# Side-chain swaps in a minibinder against a Pseudonocardia UTRA domain

A binder at this site has to satisfy the backbone hydrogen-bonding groups of an exposed β-strand while fitting the mixed chemistry around it, where hydrophobic helix surfaces lie alongside charged side chains. The target is a UTRA domain-containing protein from an unclassified Pseudonocardia, possibly a single domain of the full protein, and the binder has 93 residues. All structures and binding outcomes here are predictions, with no experimental measurements behind them.

Target sequence: MIESARGSSPLVLFSPICSSYGLRLTHIDEATTGIAIGPAEARRLGCAAGAPGLRVVHRFHDDTVGLFEVSDEIHPADRFTLSHRFDAAPDGADPPGTA

Starting binder: DYIRIQILVIILLNGEPVPLRVELEDNGDIVIEPDAPISGDDTVTVRLRFRYETPDRTIELEIELELQVSSPEELEEQINEIVREALEELENQ

Here is the predicted structure of the unmutated complex.
Amino acid sequence: MIESARGSSPLVLFSPICSSYGLRLTHIDEATTGIAIGPAEARRLGCAAGAPGLRVVHRFHDDTVGLFEVSDEIHPADRFTLSHRFDAAPDGADPPGTA
Amino acid sequence: DYIRIQILVIILLNGEPVPLRVELEDNGDIVIEPDAPISGDDTVTVRLRFRYETPDRTIELEIELELQVSSPEELEEQINEIVREALEELENQ
């Protein structure tokens, strides 16, 4: 079982923006990549150049315009944990309401 | 502590939002292709919001422009130039 990160979710931060522009957020794609942090980023983050990091990209979708926002984040790996929770499907239940 | 770049793009054609095909390329470039016919008689408005965050500061840049374009290709070209210039400005601050 994997638990999702909690607290300052990107979904919470982006909700007021969607309302202001008449958008309806349908889903967010998240891609996480291990990286070696470059020199410029390392100076701004206060870590060693080449230190391990996580690059997290979010793509925000609306049902009318499609992809409308991209967020690209870089985190030093020793200061960031990305956690998820995935629940199993209910056991032994017929899917009577699914059709 | 993190570094974050956020880019929001809304295109209005005669006051109505239009579908986009947006790509984020591996080098960080954003390519925007409007998915609608456009002629010189149309009014095109572009709304862009950029947010750049570092541990020391947050910089926000919001741009709204009415563009003079006669084709989707011209619109794409102008939007990509605006995005490129805005990102360069954010990086130089």
């Amino acid at each position: 079982m994997i638990e999702s990160a909690r607290g300052s979710s990107p979904l919470v931060l982006f909700s007021p923006i969607c309302s202001s522009y008449g958008l309806r957020l349908t889903h967010i794609d998240e891609a996480t990549t291990g990286i070696a942090i470059g020199p410029a980023e390392a100076r701004r983050l206060g870590c060693a150049a080449g230190a391990p990091g996580l690059r997290v990209v979010h793509r925000f979708h609306d049902d009318t315009v499609g992809l409308f926002e991209v967020s690209d984040e870089i985190h030093p790996a020793d200061r960031f944990t990305l956690s998820h929770r995935f629940d199993a499907a209910p056991d032994g239940a017929d899917p009577p309401g699914t059709a | 502590d993190y570094i974050r770049i956020q880019i929001l793009v809304i295109i209005l054609l005669n006051g109505e939002p239009v579908p986009l095909r947006v790509e984020l390329e591996d080098n960080g470039d954003i390519v925007i292709e409007p998915d609608a016919p456009i002629s010189g008689d149309d009014t095109v408005t572009v709304r862009l919001r950029f947010r750049y965050e570092t541990p020391d500061r947050t910089i926000e840049l919001e741009i709204e422009l009415e563009l003079q374009v006669s084709s989707p290709e011209e619109l794409e070209e102008q939007i990509n130039e605006i995005v490129r210039e805005a990102l360069e400005e954010l990086e130089n601050q």

The binder's first strand pairs with the target's strand, with binder I3, I5, I7 and V9 making backbone hydrogen bonds to target I74, D72, V70 and F68, respectively. Its second strand runs past target V65, L67 and V70, and its fourth faces the helix carrying target I17 and Y21.

Each mutant is made from the parent sequence, meaning the best design so far, and a swap is carried forward only if it improves predicted binding. Swaps always refer to binder positions.

## V44I

Computationally, the binder carrying V44I binds comparably to the parent sequence. The swap adds a methyl group on the fourth strand, at a position where neither valine nor isoleucine keeps any lasting contact with the target.

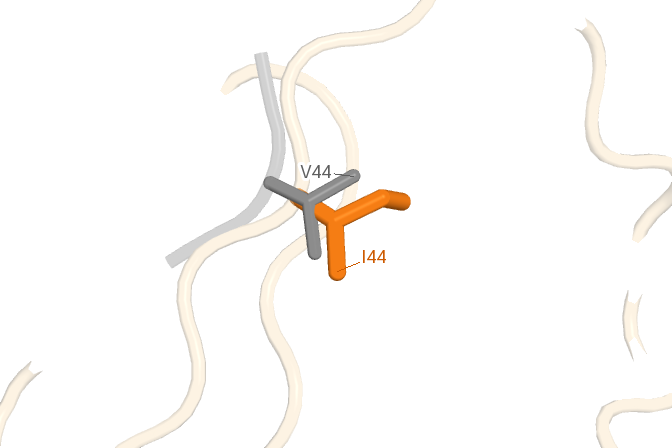
V44I, with the old side chain in gray and the new in orange; target residues, blue in these close-ups, are too distant to appear here. Throughout, dashed lines are the polar contacts of just the one model drawn; the text follows the consensus of the predictions, so the two can differ.

## D26N

The D26N mutant's affinity is estimated to be close to that of the parent sequence. This loop aspartate only grazes target R55, and the neutral asparagine has no steady partner. Any attraction between the opposite charges seems to count for little.

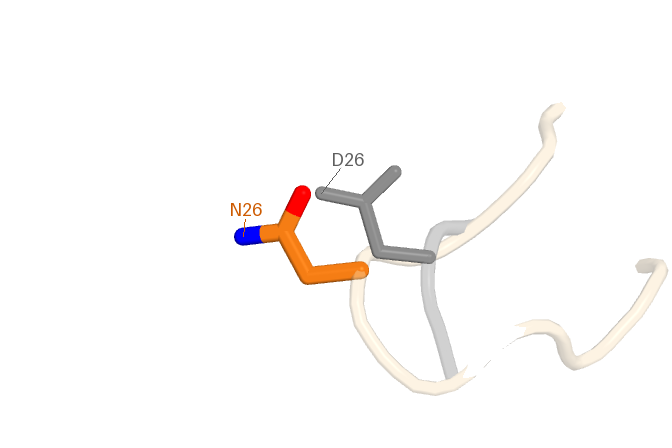
D26N, with no target residue near enough to be drawn.

## D1T

The sequence containing D1T is predicted to bind with essentially unchanged tightness. The N-terminal aspartate forms a salt bridge with target R79, whereas threonine rests against target P76. The binder also shifts, and its R47 gains a hydrogen bond to target Y21. Either the salt bridge is worth little or the new contacts offset its loss.

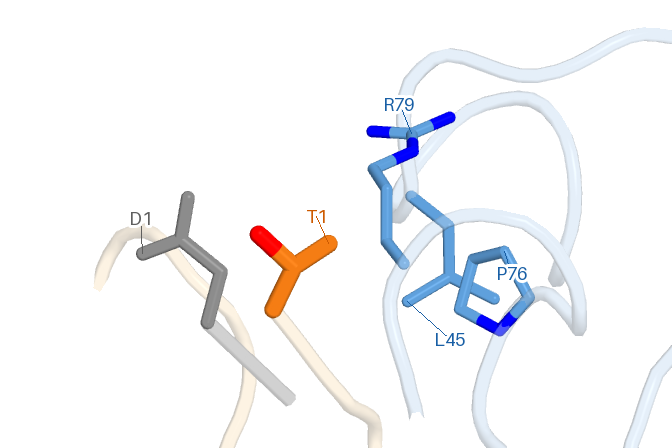
D1T near target L45, P76 and R79, with the old binder superimposed on the new pose.

## L24N

Next to the parent sequence, the L24N mutant is expected to bind about equally well. Leucine on the second strand lies against target V70, while the polar asparagine only brushes target V57, R59 and V70. This hydrophobic contact appears dispensable.

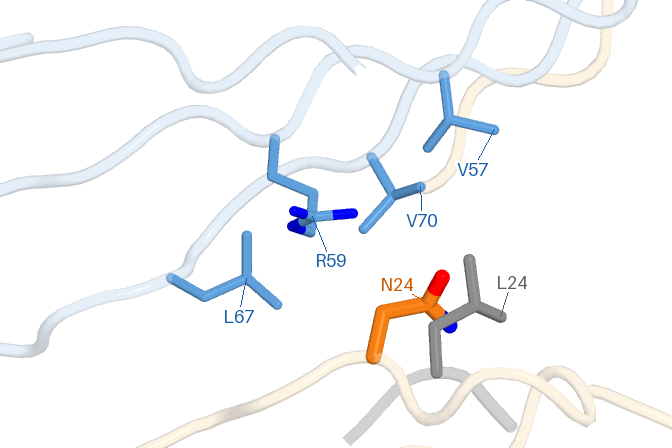
L24N beside target V57, R59, L67 and V70.

## L8V

In the computed comparison, the binder carrying L8V is on a par with the parent sequence. Leucine reaches from the first strand to target Y21, F68 and E69. With the shorter valine the pose moves, and the side chain meets target I17 and E69. Valine suits a β-strand and remains hydrophobic, which may explain the even trade.

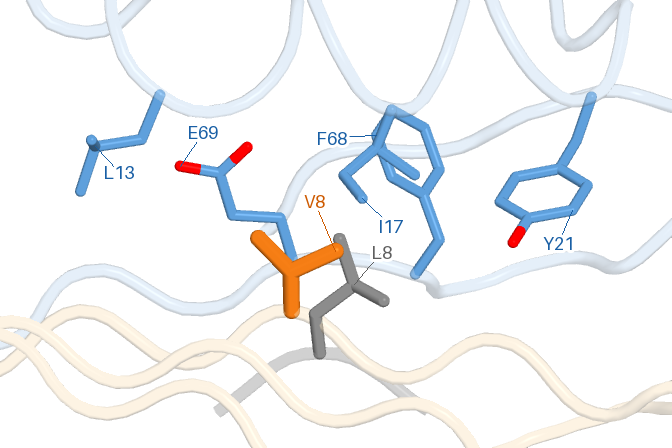
L8V among target L13, I17, Y21, F68 and E69.

## I3Y

The I3Y mutant's estimated affinity is lower than that of the parent sequence. Isoleucine, early in the first strand, sits against target helix residues E41, R44 and L45. Tyrosine keeps these contacts and the backbone hydrogen bond to target I74, and now leans on I74 as well. Nearby, target R44 loses binder P55 and meets binder T54 instead.

The contacts give no clear cause for the decline. The ring with its polar hydroxyl may fit this spot less comfortably than isoleucine, which stays.

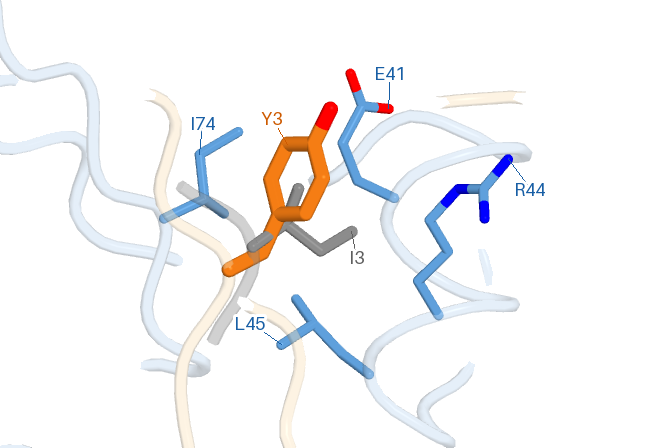
I3Y against target E41, R44, L45 and I74.

## Q6N

The sequence containing Q6N is modelled as binding about as tightly as the parent sequence. Glutamine on the first strand touches target F14 and S71. Asparagine, a methylene shorter, keeps S71, loses F14 and hydrogen-bonds to target E69, plausibly balancing a nonpolar contact with a polar one.

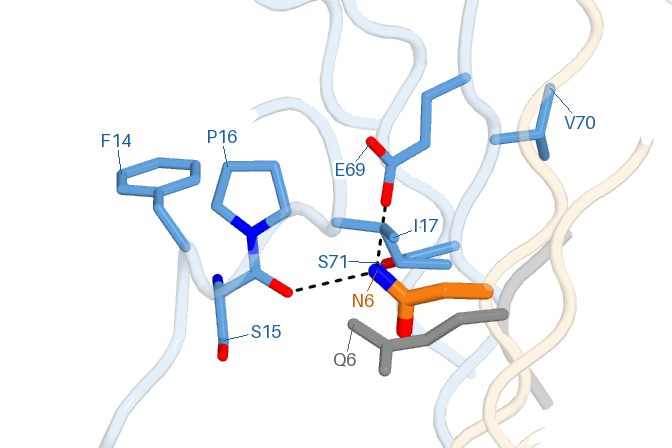
Q6N with nearby target residues, including F14, I17, E69 and S71.

## Q6M

Set beside the parent sequence, the Q6M mutant is predicted to bind similarly. The pose shifts, and methionine retains target S71 but not F14. Replacing the amide with a hydrophobic side chain brings no apparent benefit, and the starting binder remains the parent.

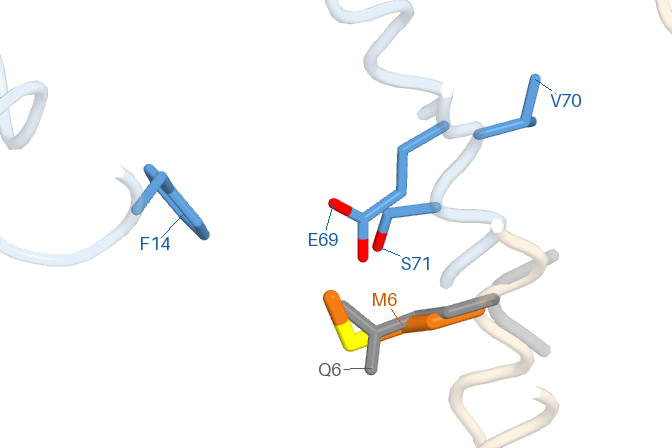
Q6M beside target F14, E69, V70 and S71.

## D41G

Computationally, the D41G mutant binds much like the parent sequence. This loop position has no persistent target contact as either aspartate or the more flexible glycine. Elsewhere, binder Q6 picks up a hydrogen bond to target E69, without evident benefit.

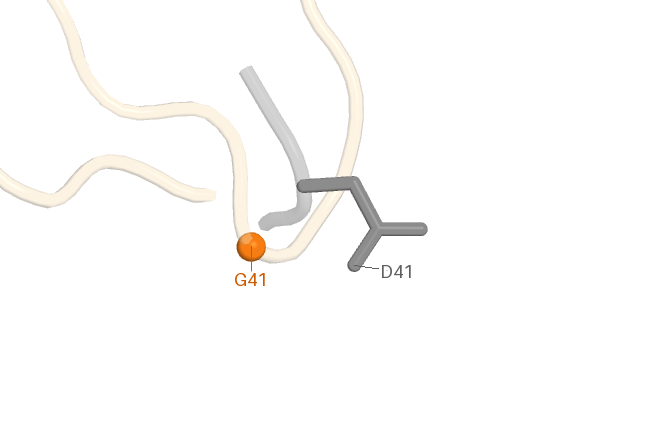
D41G, with the old binder overlaid on the new pose and no target residue within drawing range.

## R49M

The R49M mutant's affinity is estimated to be higher than that of the parent sequence. Arginine on the fourth strand lies against target I17, and methionine reaches both I17 and F14 on that helix. The binder settles into a different pose, in which its R47 hydrogen-bonds to target Y21 and its R51 meets target L13.

A flexible, uncharged side chain probably suits this hydrophobic surface better than arginine, whose charge is costly to shield from water. The contacts gained elsewhere may also contribute. R49M joins the parent sequence.

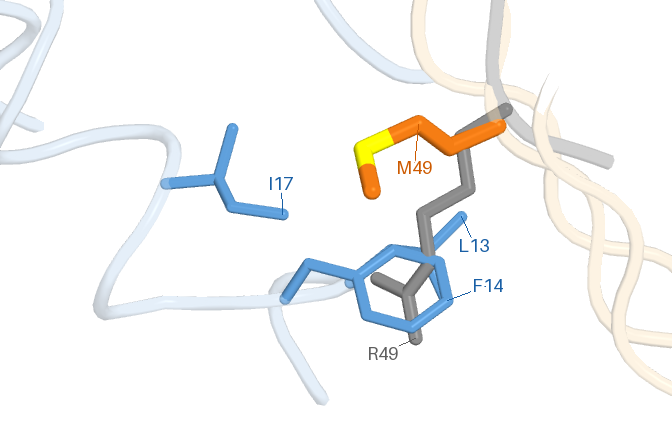
R49M facing target L13, F14 and I17.

## E23A

The sequence containing E23A is predicted to bind more loosely than the parent sequence, which now carries M49. Glutamate on the second strand makes only glancing contact with target L67, and alanine only glancing contact with target R59. These contacts do not explain the loss, though longer-range electrostatics or support for the binder's own strand could be involved. E23 is retained.

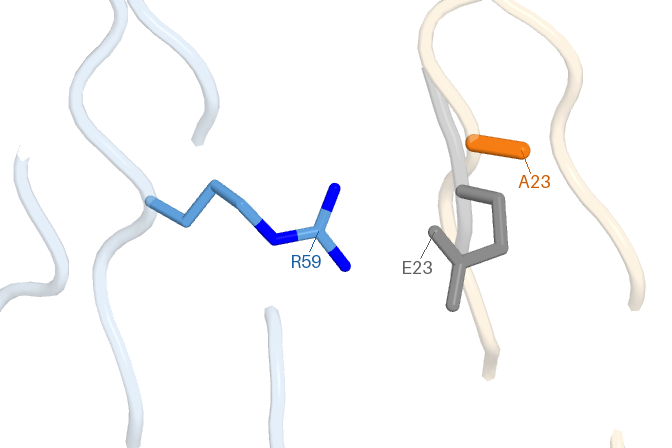
E23A near target R59.

## I10L

Next to the parent sequence, the I10L mutant is expected to bind about as well. Both isomers reach from the first strand to target Y21 and L23, so the branching of the side chain seems unimportant here. Binder T54 also gains contact with target R44.

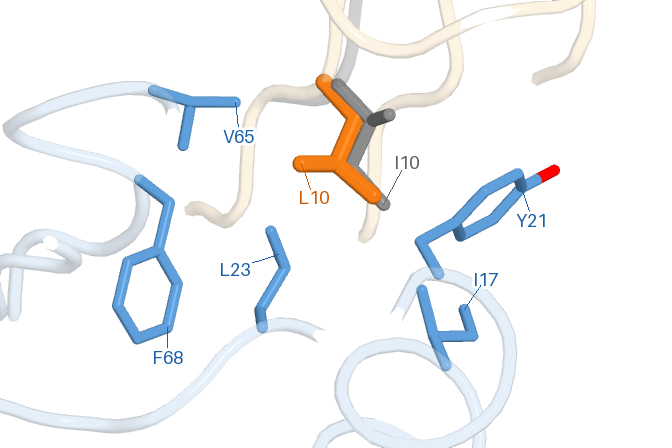
I10L among target I17, Y21, L23, V65 and F68.

## I3F

The binder carrying I3F is computed to bind comparably to the parent sequence. Phenylalanine preserves isoleucine's contacts with target E41, R44 and L45 and the backbone bond to target I74. Target R44 again exchanges binder P55 for T54. New hydrogen bonds link the backbones of binder L20 and target L67, and the backbone of binder E25 to target R55.

Since a ring is tolerated, tyrosine's hydroxyl becomes a likelier cause of the I3Y result than bulk alone. That inference is tentative, because the two mutants have different parents.

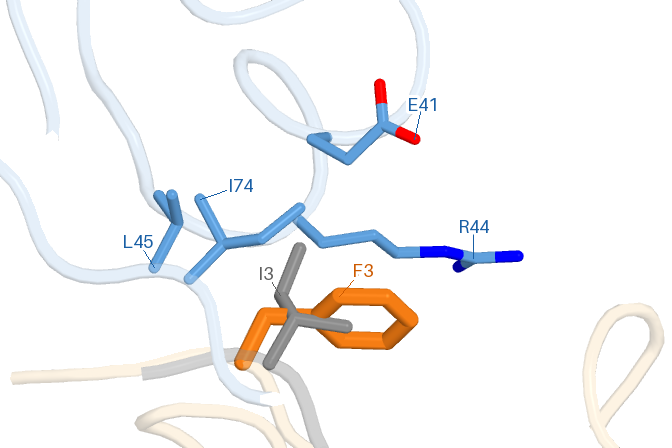
I3F against target E41, R44, L45 and I74.

## R47F

The estimated affinity of the R47F mutant is near that of the parent sequence. Arginine on the fourth strand lies against target Y21 and hydrogen-bonds to it. Phenylalanine gives up that partner for target I17, and the new hydrophobic contact may simply replace what is lost.

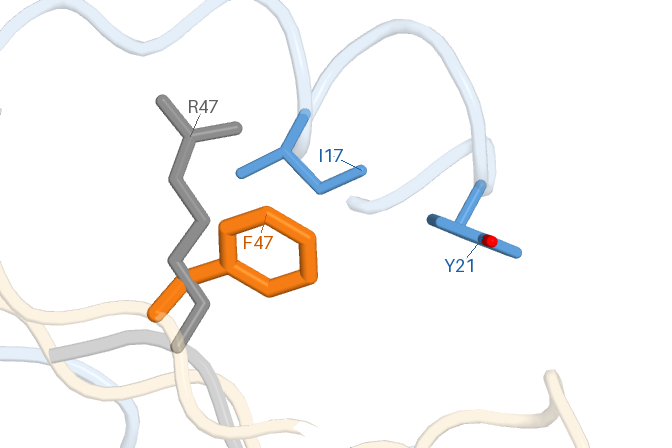
R47F beside target I17 and Y21.

## Q6N on the R49M background

With M49 present, the sequence containing Q6N is predicted to bind with much the same tightness as its parent. Glutamine here hydrogen-bonds to target E69 and the backbone of target L11, and touches target S71. Asparagine keeps E69 and S71 but loses the L11 bond, apparently at little cost.

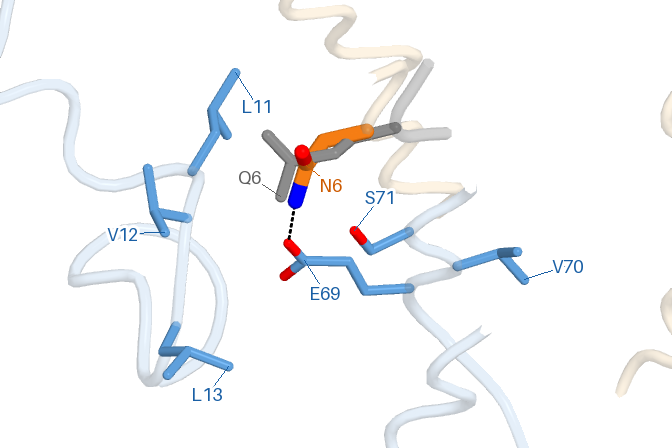
Q6N with target L11, V12, L13, E69, V70 and S71.

## V22I

Compared with the parent sequence, the V22I mutant is modelled as binding about equally well. Valine on the second strand contacts target L67, and the larger isoleucine extends to target F68 and V70 too. Binder P19 also meets target V65, and the backbone of binder E25 bonds to target R55. The broader contact brings no clear gain, so V22 stays.

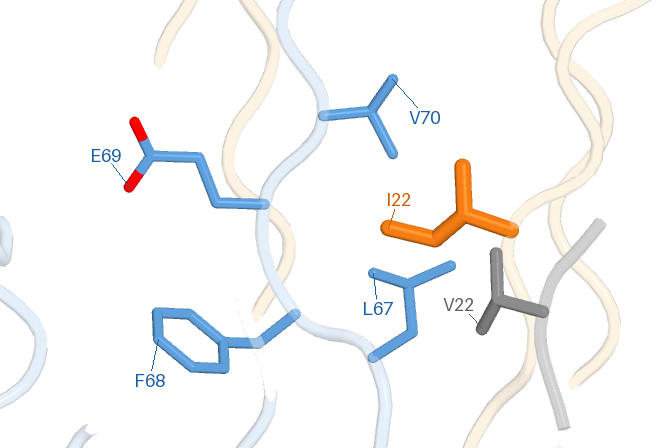
V22I alongside target L67, F68, E69 and V70.

## R51F

Computationally, the binder carrying R51F binds more favorably than the parent sequence. Both side chains reach from the fourth strand to target L13, but a nonpolar ring is probably a better partner for leucine than a charged arginine.

Changes on the first strand may help as well. Binder R4 now touches target P10 and hydrogen-bonds to the backbone of target S8, while binder Q6 bonds to the backbone of target P10. R51F is kept.

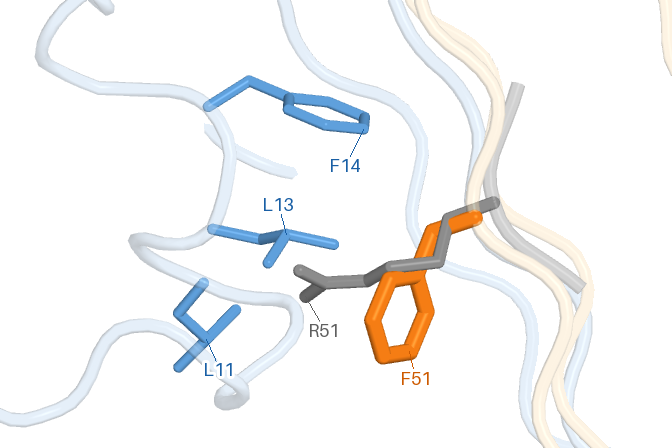
R51F beside target L11, L13 and F14.

## R49M and R51F together

The best design overall carries R49M and R51F. Its predicted binding is far better than the starting binder's, and its interface is modelled with confidence.

Final binder: DYIRIQILVIILLNGEPVPLRVELEDNGDIVIEPDAPISGDDTVTVRLMFFYETPDRTIELEIELELQVSSPEELEEQINEIVREALEELENQ

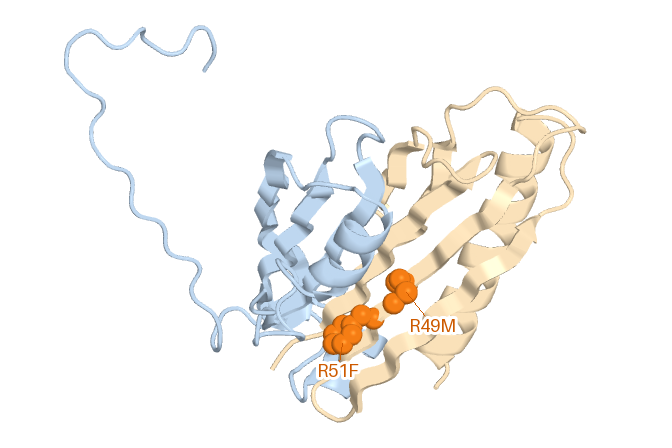
The final complex, with the target in pale blue, the binder in pale orange and the swapped side chains M49 and F51 as orange spheres.

## What the predictions favor

The modelled interface rests on backbone pairing, from binder I3, I5, I7 and V9 to the target strand spanning F68 to I74, and from binder L20 and V22 to target V65 and L67. Polar contacts surround it, including binder R4 with target E73, binder Q6 with target E69 and S71, and binder R47 with target Y21.

The clearest preference is for hydrophobic side chains in place of arginine opposite target L13, F14 and I17, namely methionine at binder position 49 and phenylalanine at 51. It does not extend to position 47, where phenylalanine only matches arginine. Binder positions 8, 10 and 22 accept the similar aliphatic residues tried, while 6 and 24 tolerate both polar and nonpolar ones.

The predictions favor isoleucine or phenylalanine at binder position 3 and glutamate at 23. The swaps they argue against are tyrosine at 3 and alanine at 23, even though position 23 makes little direct contact with the target.